Biochemist: A tryptophan sits on a strand of this target, in a site shared with a helical stretch rich in charged residues. The target is a DUF4242 domain-containing protein from Cyanobacteriota, possibly just one domain: MVHVVIEATYNPPLNDETMEALEKKITPCLKARNLIWIRSLISRDGRRSVCEYKAADTETVREVYRQIGINVKSAWVAEIVSPD

The starting binder is a nanobody, numbered sequentially along its chain: QVQLVESGGGSVQAGGSLRLSCAASGSVSEIYAMGWFRQAPGKEREGVAALNVRSGSTYYANSVKGRFTVSLDNAKNTVYLQMNSLKPEDTALYYCAASTVVVFRLLRPKKYEYWGQGTQVTVSA

Predicted starting complex, target first:
Amino acid sequence: MVHVVIEATYNPPLNDETMEALEKKITPCLKARNLIWIRSLISRDGRRSVCEYKAADTETVREVYRQIGINVKSAWVAEIVSPD
Amino acid sequence: QVQLVESGGGSVQAGGSLRLSCAASGSVSEIYAMGWFRQAPGKEREGVAALNVRSGSTYYANSVKGRFTVSLDNAKNTVYLQMNSLKPEDTALYYCAASTVVVFRLLRPKKYEYWGQGTQVTVSA
Repeated sequence: MVHVVIEATYNPPLNDETMEALEKKITPCLKARNLIWIRSLISRDGRRSVCEYKAADTETVREVYRQIGINVKSAWVAEIVSPD
Repeated sequence: QVQLVESGGGSVQAGGSLRLSCAASGSVSEIYAMGWFRQAPGKEREGVAALNVRSGSTYYANSVKGRFTVSLDNAKNTVYLQMNSLKPEDTALYYCAASTVVVFRLLRPKKYEYWGQGTQVTVSA
């Protein structure tokens, strides 16, 4: 499995209700494809996200986002470089 | 169905340490998140520390960062909360919780569907 970074946009912006709906929609998709969600960064205005997954490839993550209707700006395989 | 049993609460003087345990049973393979929450008298239940069971990622309330550590023992289906440098403000009933749905905001109590009975932690000055 590889580390995938995916950037997405939201119009209208995410709010508490749409986030909750997304939690429910995405759970079975992650389970069905053995995707592991690592973390997400969401802009304060709710219009953009950058999310990290362990996945087979970028297309697997793109398929999930397509299935649940999230607009993808980019997806790519990453190597982690961090302090300590 | 998931059942959660907390243990390890008690009384300690300020500066002391306690370790809480939460044993999960039942449909444990369905769990996505587990966390520790607390409620002091007259206050709302608040998130303390939680983890994504699948990724191992952890999240802490600002008031406990550097003092508390959440960890998971997969072999025993048990989550731990190591509480160091305890303060009187940490006095509360501590609950373990679990979710079988992905939880984006791990410290929100509303997101958790399974709860333990709670274990009391009392920190005296």

Structural biologist: That tryptophan is the target's W37. All structures here are computed, and every verdict reflects a predicted interface score, not a measured affinity.

Biochemist: The first mutant carries F104H, in the binder's CDR3. How does it fare?

Structural biologist: It is far inferior by the score. F104 nestles among the target's M19, L22, E23, I26 and W37, and its backbone hydrogen-bonds to E23. With histidine, no reliable placement emerges. A smaller, polar ring probably suits this largely greasy patch poorly.

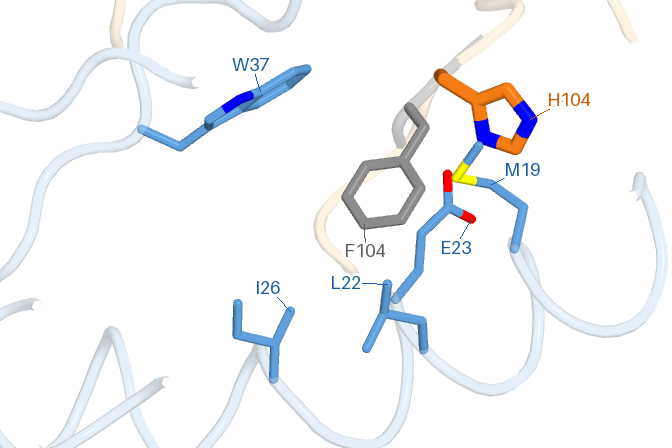
F104H beside the target's M19, L22, E23, I26 and W37, with the old side chain gray, the new orange and target residues blue. Throughout, dashed lines are the polar contacts of just the one model drawn; the description keeps to bonds found in a majority of the models.

Biochemist: And K110S, also in CDR3?

Structural biologist: It is predicted to be harmless, without gain. Neither lysine nor serine keeps steady contact with the target, so the starting design remains the running best.

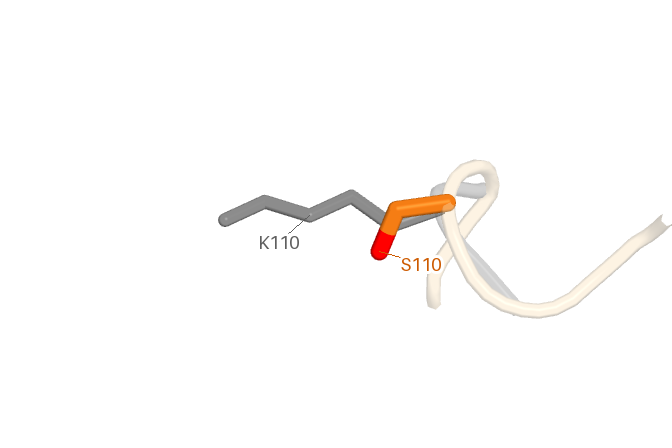
K110S, with no target residue near enough to draw.

Biochemist: What about V102W, in the same loop?

Structural biologist: The calculation strongly disfavors it. Valine rests against the target's T27 and W37, with a backbone hydrogen bond to T27. The mutant cannot be docked confidently, which suggests too little room for an indole.

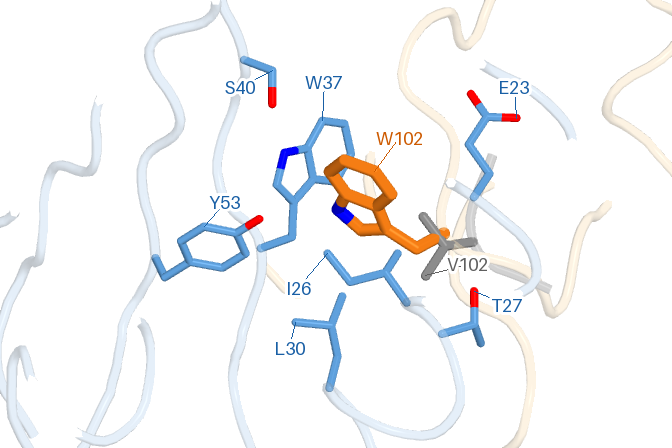
V102W among the target's E23, I26, T27, L30 and W37.

Biochemist: Suppose CDR3 takes T100M and V101M together.

Structural biologist: The pair is predicted to improve binding and joins the running best. T100 only grazed the target's T27, whereas M100 makes a backbone hydrogen bond to K31. Position 101 moves from the target's E23 to K24 and T27, though the binder's N52 loses its bond to the W37 backbone. Longer, flexible side chains may follow the helix better, but neither mutation can be credited alone.

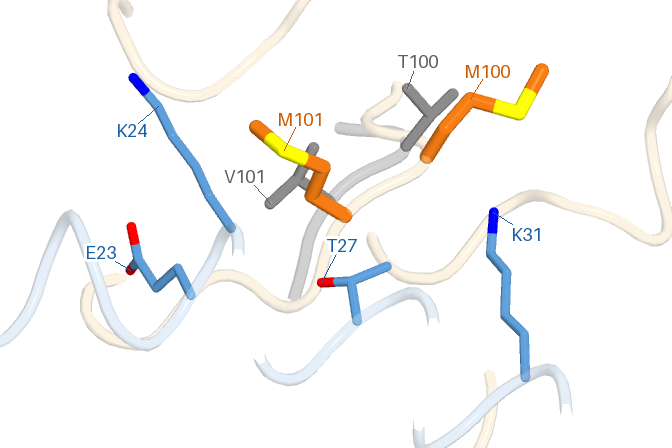
T100M and V101M with the target's E23, K24, T27 and K31.

Biochemist: How about R54F, in CDR2, with F104Y?

Structural biologist: They are predicted to be very damaging. R54 merely brushed the target's I36, F104 filled the patch by W37, and now the placement is uncertain. Tyrosine's hydroxyl may be awkward to bury, but either mutation could be responsible.

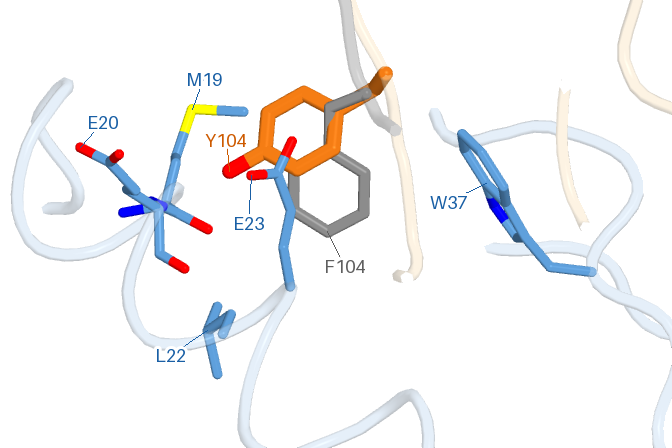
F104Y laid onto the earlier pose, near the target's M19, L22, E23 and W37.

Biochemist: What does Y32F do in CDR1?

Structural biologist: It is superior by the score and is carried forward. Tyrosine lay against the target's L30 and K31. Phenylalanine keeps both and adds T27, although the binder's M100 loses its bond to K31. Presumably a plain ring sits more comfortably against leucine and lysine's hydrocarbon stem.

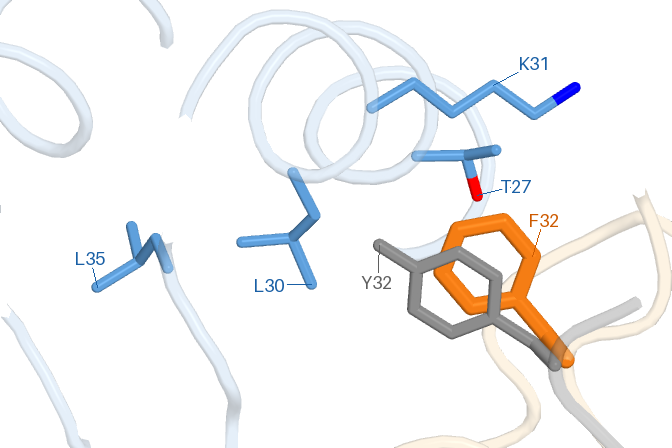
Y32F beside the target's T27, L30, K31 and L35.

Biochemist: Next, R54E with F104Y?

Structural biologist: This mutant is heavily disfavored by the calculation. No trustworthy pose replaces R54's glancing contact with the target's I36 or F104's seat by W37. Charge reversal and the added hydroxyl are both suspects.

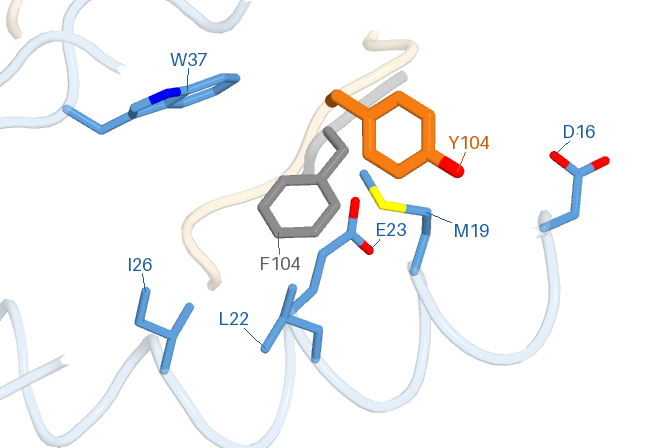
F104Y near the target's M19, L22, E23, I26 and W37.

Biochemist: And S55K, in CDR2?

Structural biologist: It is predicted to impair binding severely. Serine leaned on the target's I38, while lysine leaves the complex ill-defined. A charge may be unwelcome on that hydrophobic part of the strand.

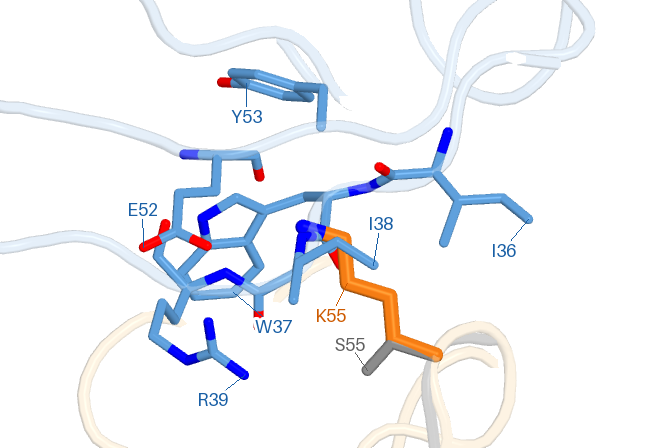
S55K laid onto the earlier pose, near the target's I36, W37, I38 and R39.

Biochemist: What if S55D accompanies F104H?

Structural biologist: The result is far inferior by the score. No dependable model shows either residue taking over the old contacts with the target's I38 and the W37 patch. F104H was already damaging alone, so this says little about aspartate.

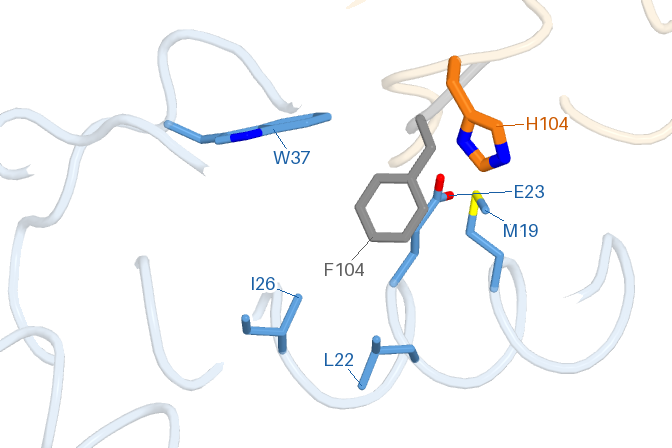
F104H with the target's M19, L22, E23, I26 and W37.

Biochemist: Back in CDR1, F32A?

Structural biologist: It is predicted to be very harmful. The ring covered the target's T27, L30 and K31, and without it the binder has no convincing placement. A methyl group probably cannot span that surface.

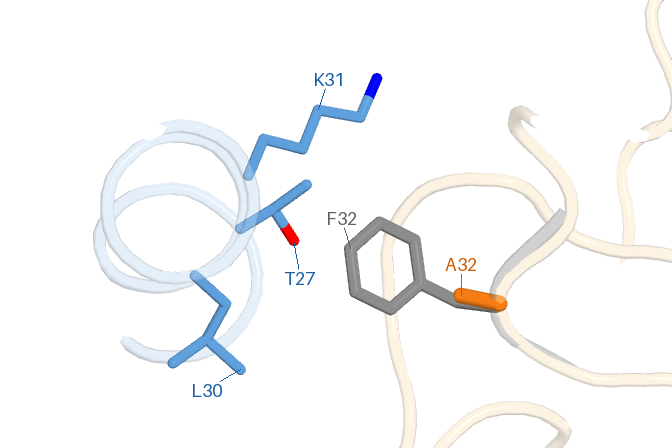
F32A laid onto the earlier pose, facing the target's T27, L30 and K31.

Biochemist: How does R54I fare?

Structural biologist: The calculation disfavors it sharply. The pose becomes unreliable, although arginine only skimmed the target's I36. That slight contact does not explain the loss.

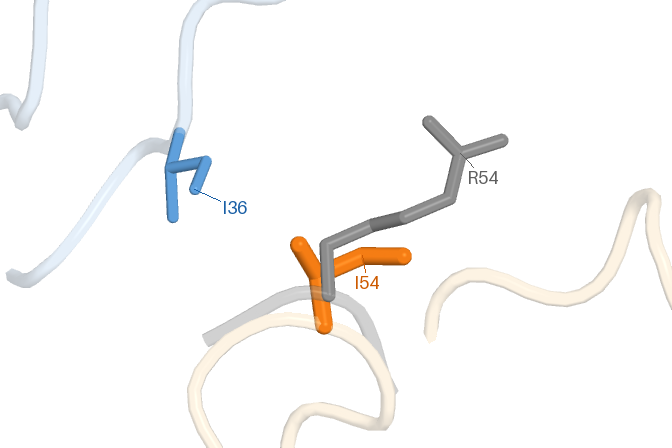
R54I next to the target's I36.

Biochemist: And R54E by itself?

Structural biologist: It is predicted to be highly damaging. Glutamate grazes the target's L35 and I36. Elsewhere, the binder's F32 leaves T27, L30 and K31 for W37, while M100 regains its bond to K31. Arginine may help position the neighboring loops. This also means F104Y need not explain the earlier result with R54E.

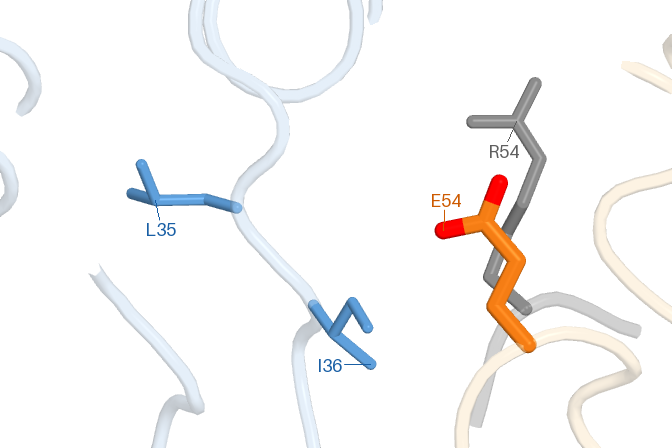
R54E beside the target's L35 and I36.

Biochemist: What of S57N, in CDR2, with F104I?

Structural biologist: Together they are much inferior by the score. N57 hydrogen-bonds to the backbone of the target's I38, which serine scarcely reached in the running best. I104 keeps M19, E23 and W37 but loses L22. Isoleucine may underfill the patch, though the two effects are not separated.

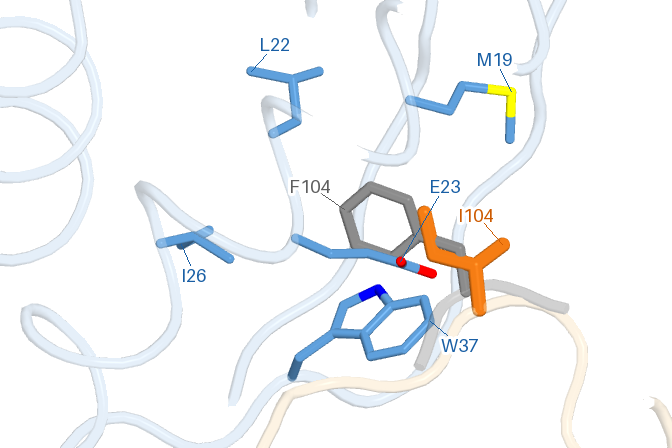
F104I among the target's M19, L22, E23, I26 and W37.

Biochemist: Then V103N, in CDR3?

Structural biologist: It is predicted to impair binding greatly. Both residues sit at the fringe of the target's E23 and W37, and the binder's F32 loses L30. Those changes hardly explain it, but valine may help shape the loop.

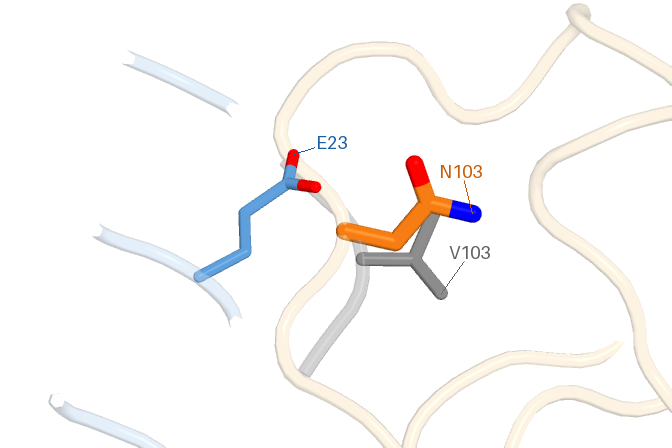
V103N near the target's E23.

Biochemist: How about S55Y with K111R, in CDR2 and CDR3?

Structural biologist: The calculation strongly favors this mutant, which becomes the running best. Where serine met only the target's I38, tyrosine covers I36, I38 and K54. R111 keeps lysine's salt bridges to E20 and E23 and also lies against E20. The binder's N52 recovers its W37 backbone bond, and V102 trades side-chain contacts with I26 and T27 for E23 and L30. A ring plausibly suits the isoleucines, and a guanidinium the glutamates, but each one's share is unknown.

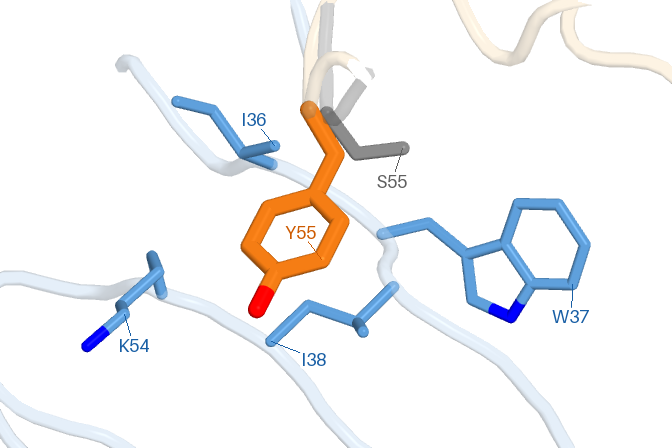
S55Y with the target's I36, W37, I38 and K54.

Biochemist: And R54F with F104L?

Structural biologist: They are predicted to be very harmful. With R54's light touch on the target's I36 and F104's ring both replaced, no credible pose appears. Leucine is hydrophobic but lacks a flat face, and losing arginine could equally be the cause.

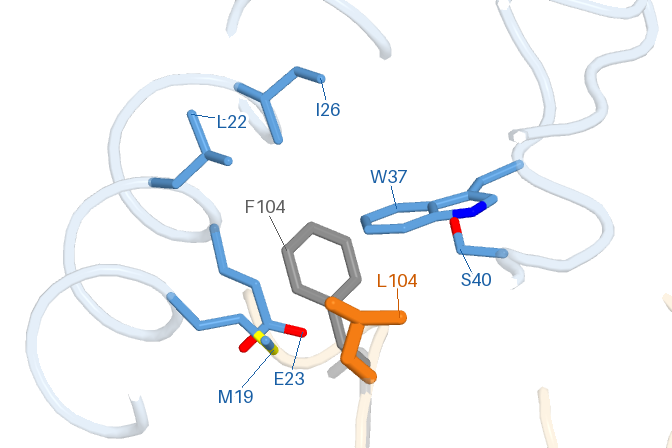
F104L near the target's M19, L22, E23, I26 and W37.

Biochemist: What happens with F32W and R105F, in CDR1 and CDR3?

Structural biologist: That mutant is far inferior by the score. F32 fitted against the target's T27, L30 and K31, while R105 touched M19 and formed a salt bridge with D16. The placement is now doubtful, perhaps through crowding at 32, the lost charge at 105, or both.

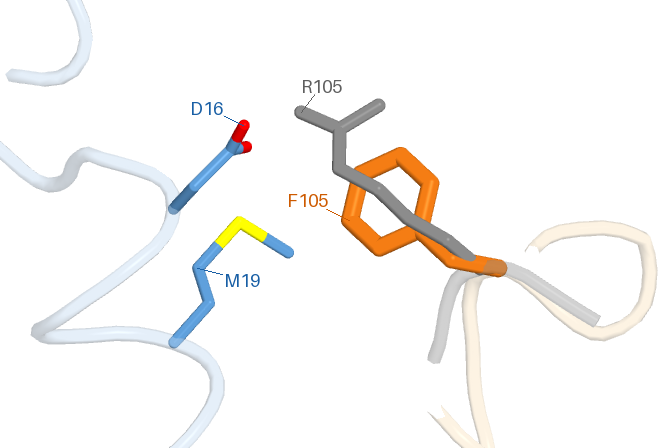
R105F laid onto the earlier pose, by the target's D16 and M19.

Biochemist: And R111E?

Structural biologist: It is predicted to impair binding badly. Salt bridges to the target's E20 and E23 give way to a like charge near E23, so repulsion is the likely cause. The pose shifts, and the binder's F32, Y55 and V102 lose L30, K54 and E23, respectively.

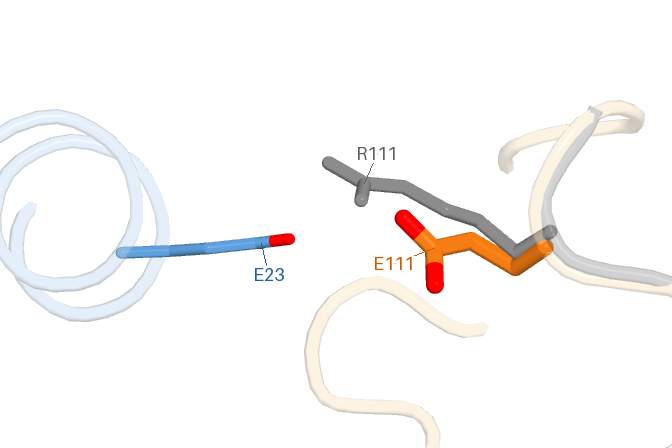
R111E near the target's E23, with the old binder laid onto the new pose.

Biochemist: What about F104K with R111Y?

Structural biologist: The calculation strongly disfavors them, and the binder cannot be placed with confidence. Lysine would bring a charge to the target's W37 patch, and tyrosine cannot replace the salt bridges to E20 and E23. Either might suffice.

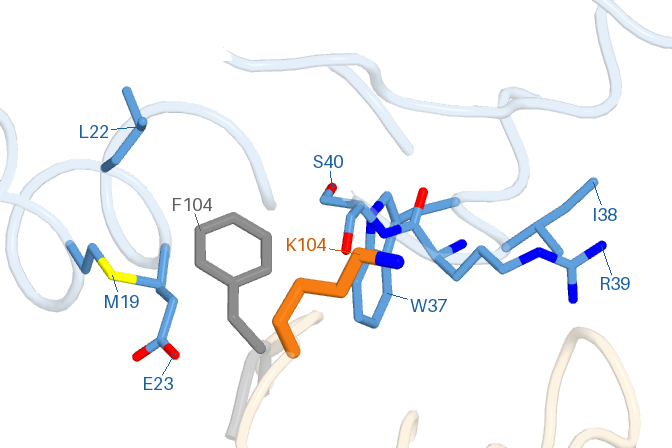
F104K laid onto the earlier pose, near the target's M19, L22, E23 and W37.

Biochemist: Which design comes out best overall?

Structural biologist: The one carrying Y32F, S55Y, T100M, V101M and K111R. It is far superior to the start by the score, with a confidently predicted interface: QVQLVESGGGSVQAGGSLRLSCAASGSVSEIFAMGWFRQAPGKEREGVAALNVRYGSTYYANSVKGRFTVSLDNAKNTVYLQMNSLKPEDTALYYCAASMMVVFRLLRPKRYEYWGQGTQVTVSA

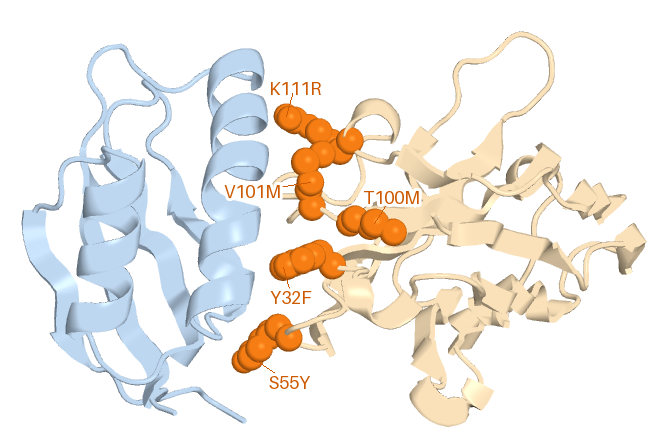
The final complex, with the target pale blue, the binder pale orange and side chains that differ from the start as orange spheres.

Biochemist: So what does this target want from a binder?

Structural biologist: The predictions favor a hydrophobic center in CDR3, with F104 against the target's M19, L22 and W37 and a compact V102 beside it, both making backbone hydrogen bonds to the helix. Around that center they favor the binder's F32 over L30 and K31, M101 along K24 and T27, and Y55 over I36 and I38, though the last two arrived with partner mutations.

They also favor complementary charges. The binder's R105 and R108 pair with the target's D16, R111 with E20 and E23, and E30 with K31. K110 reaches E20 in the final model, although it was dispensable at the start.

The calculations argue against histidine at binder position 104, tryptophan at 102, alanine at 32, lysine at 55 and an acid at 111. They also favor keeping R54 and V103, even though both make little contact with the target.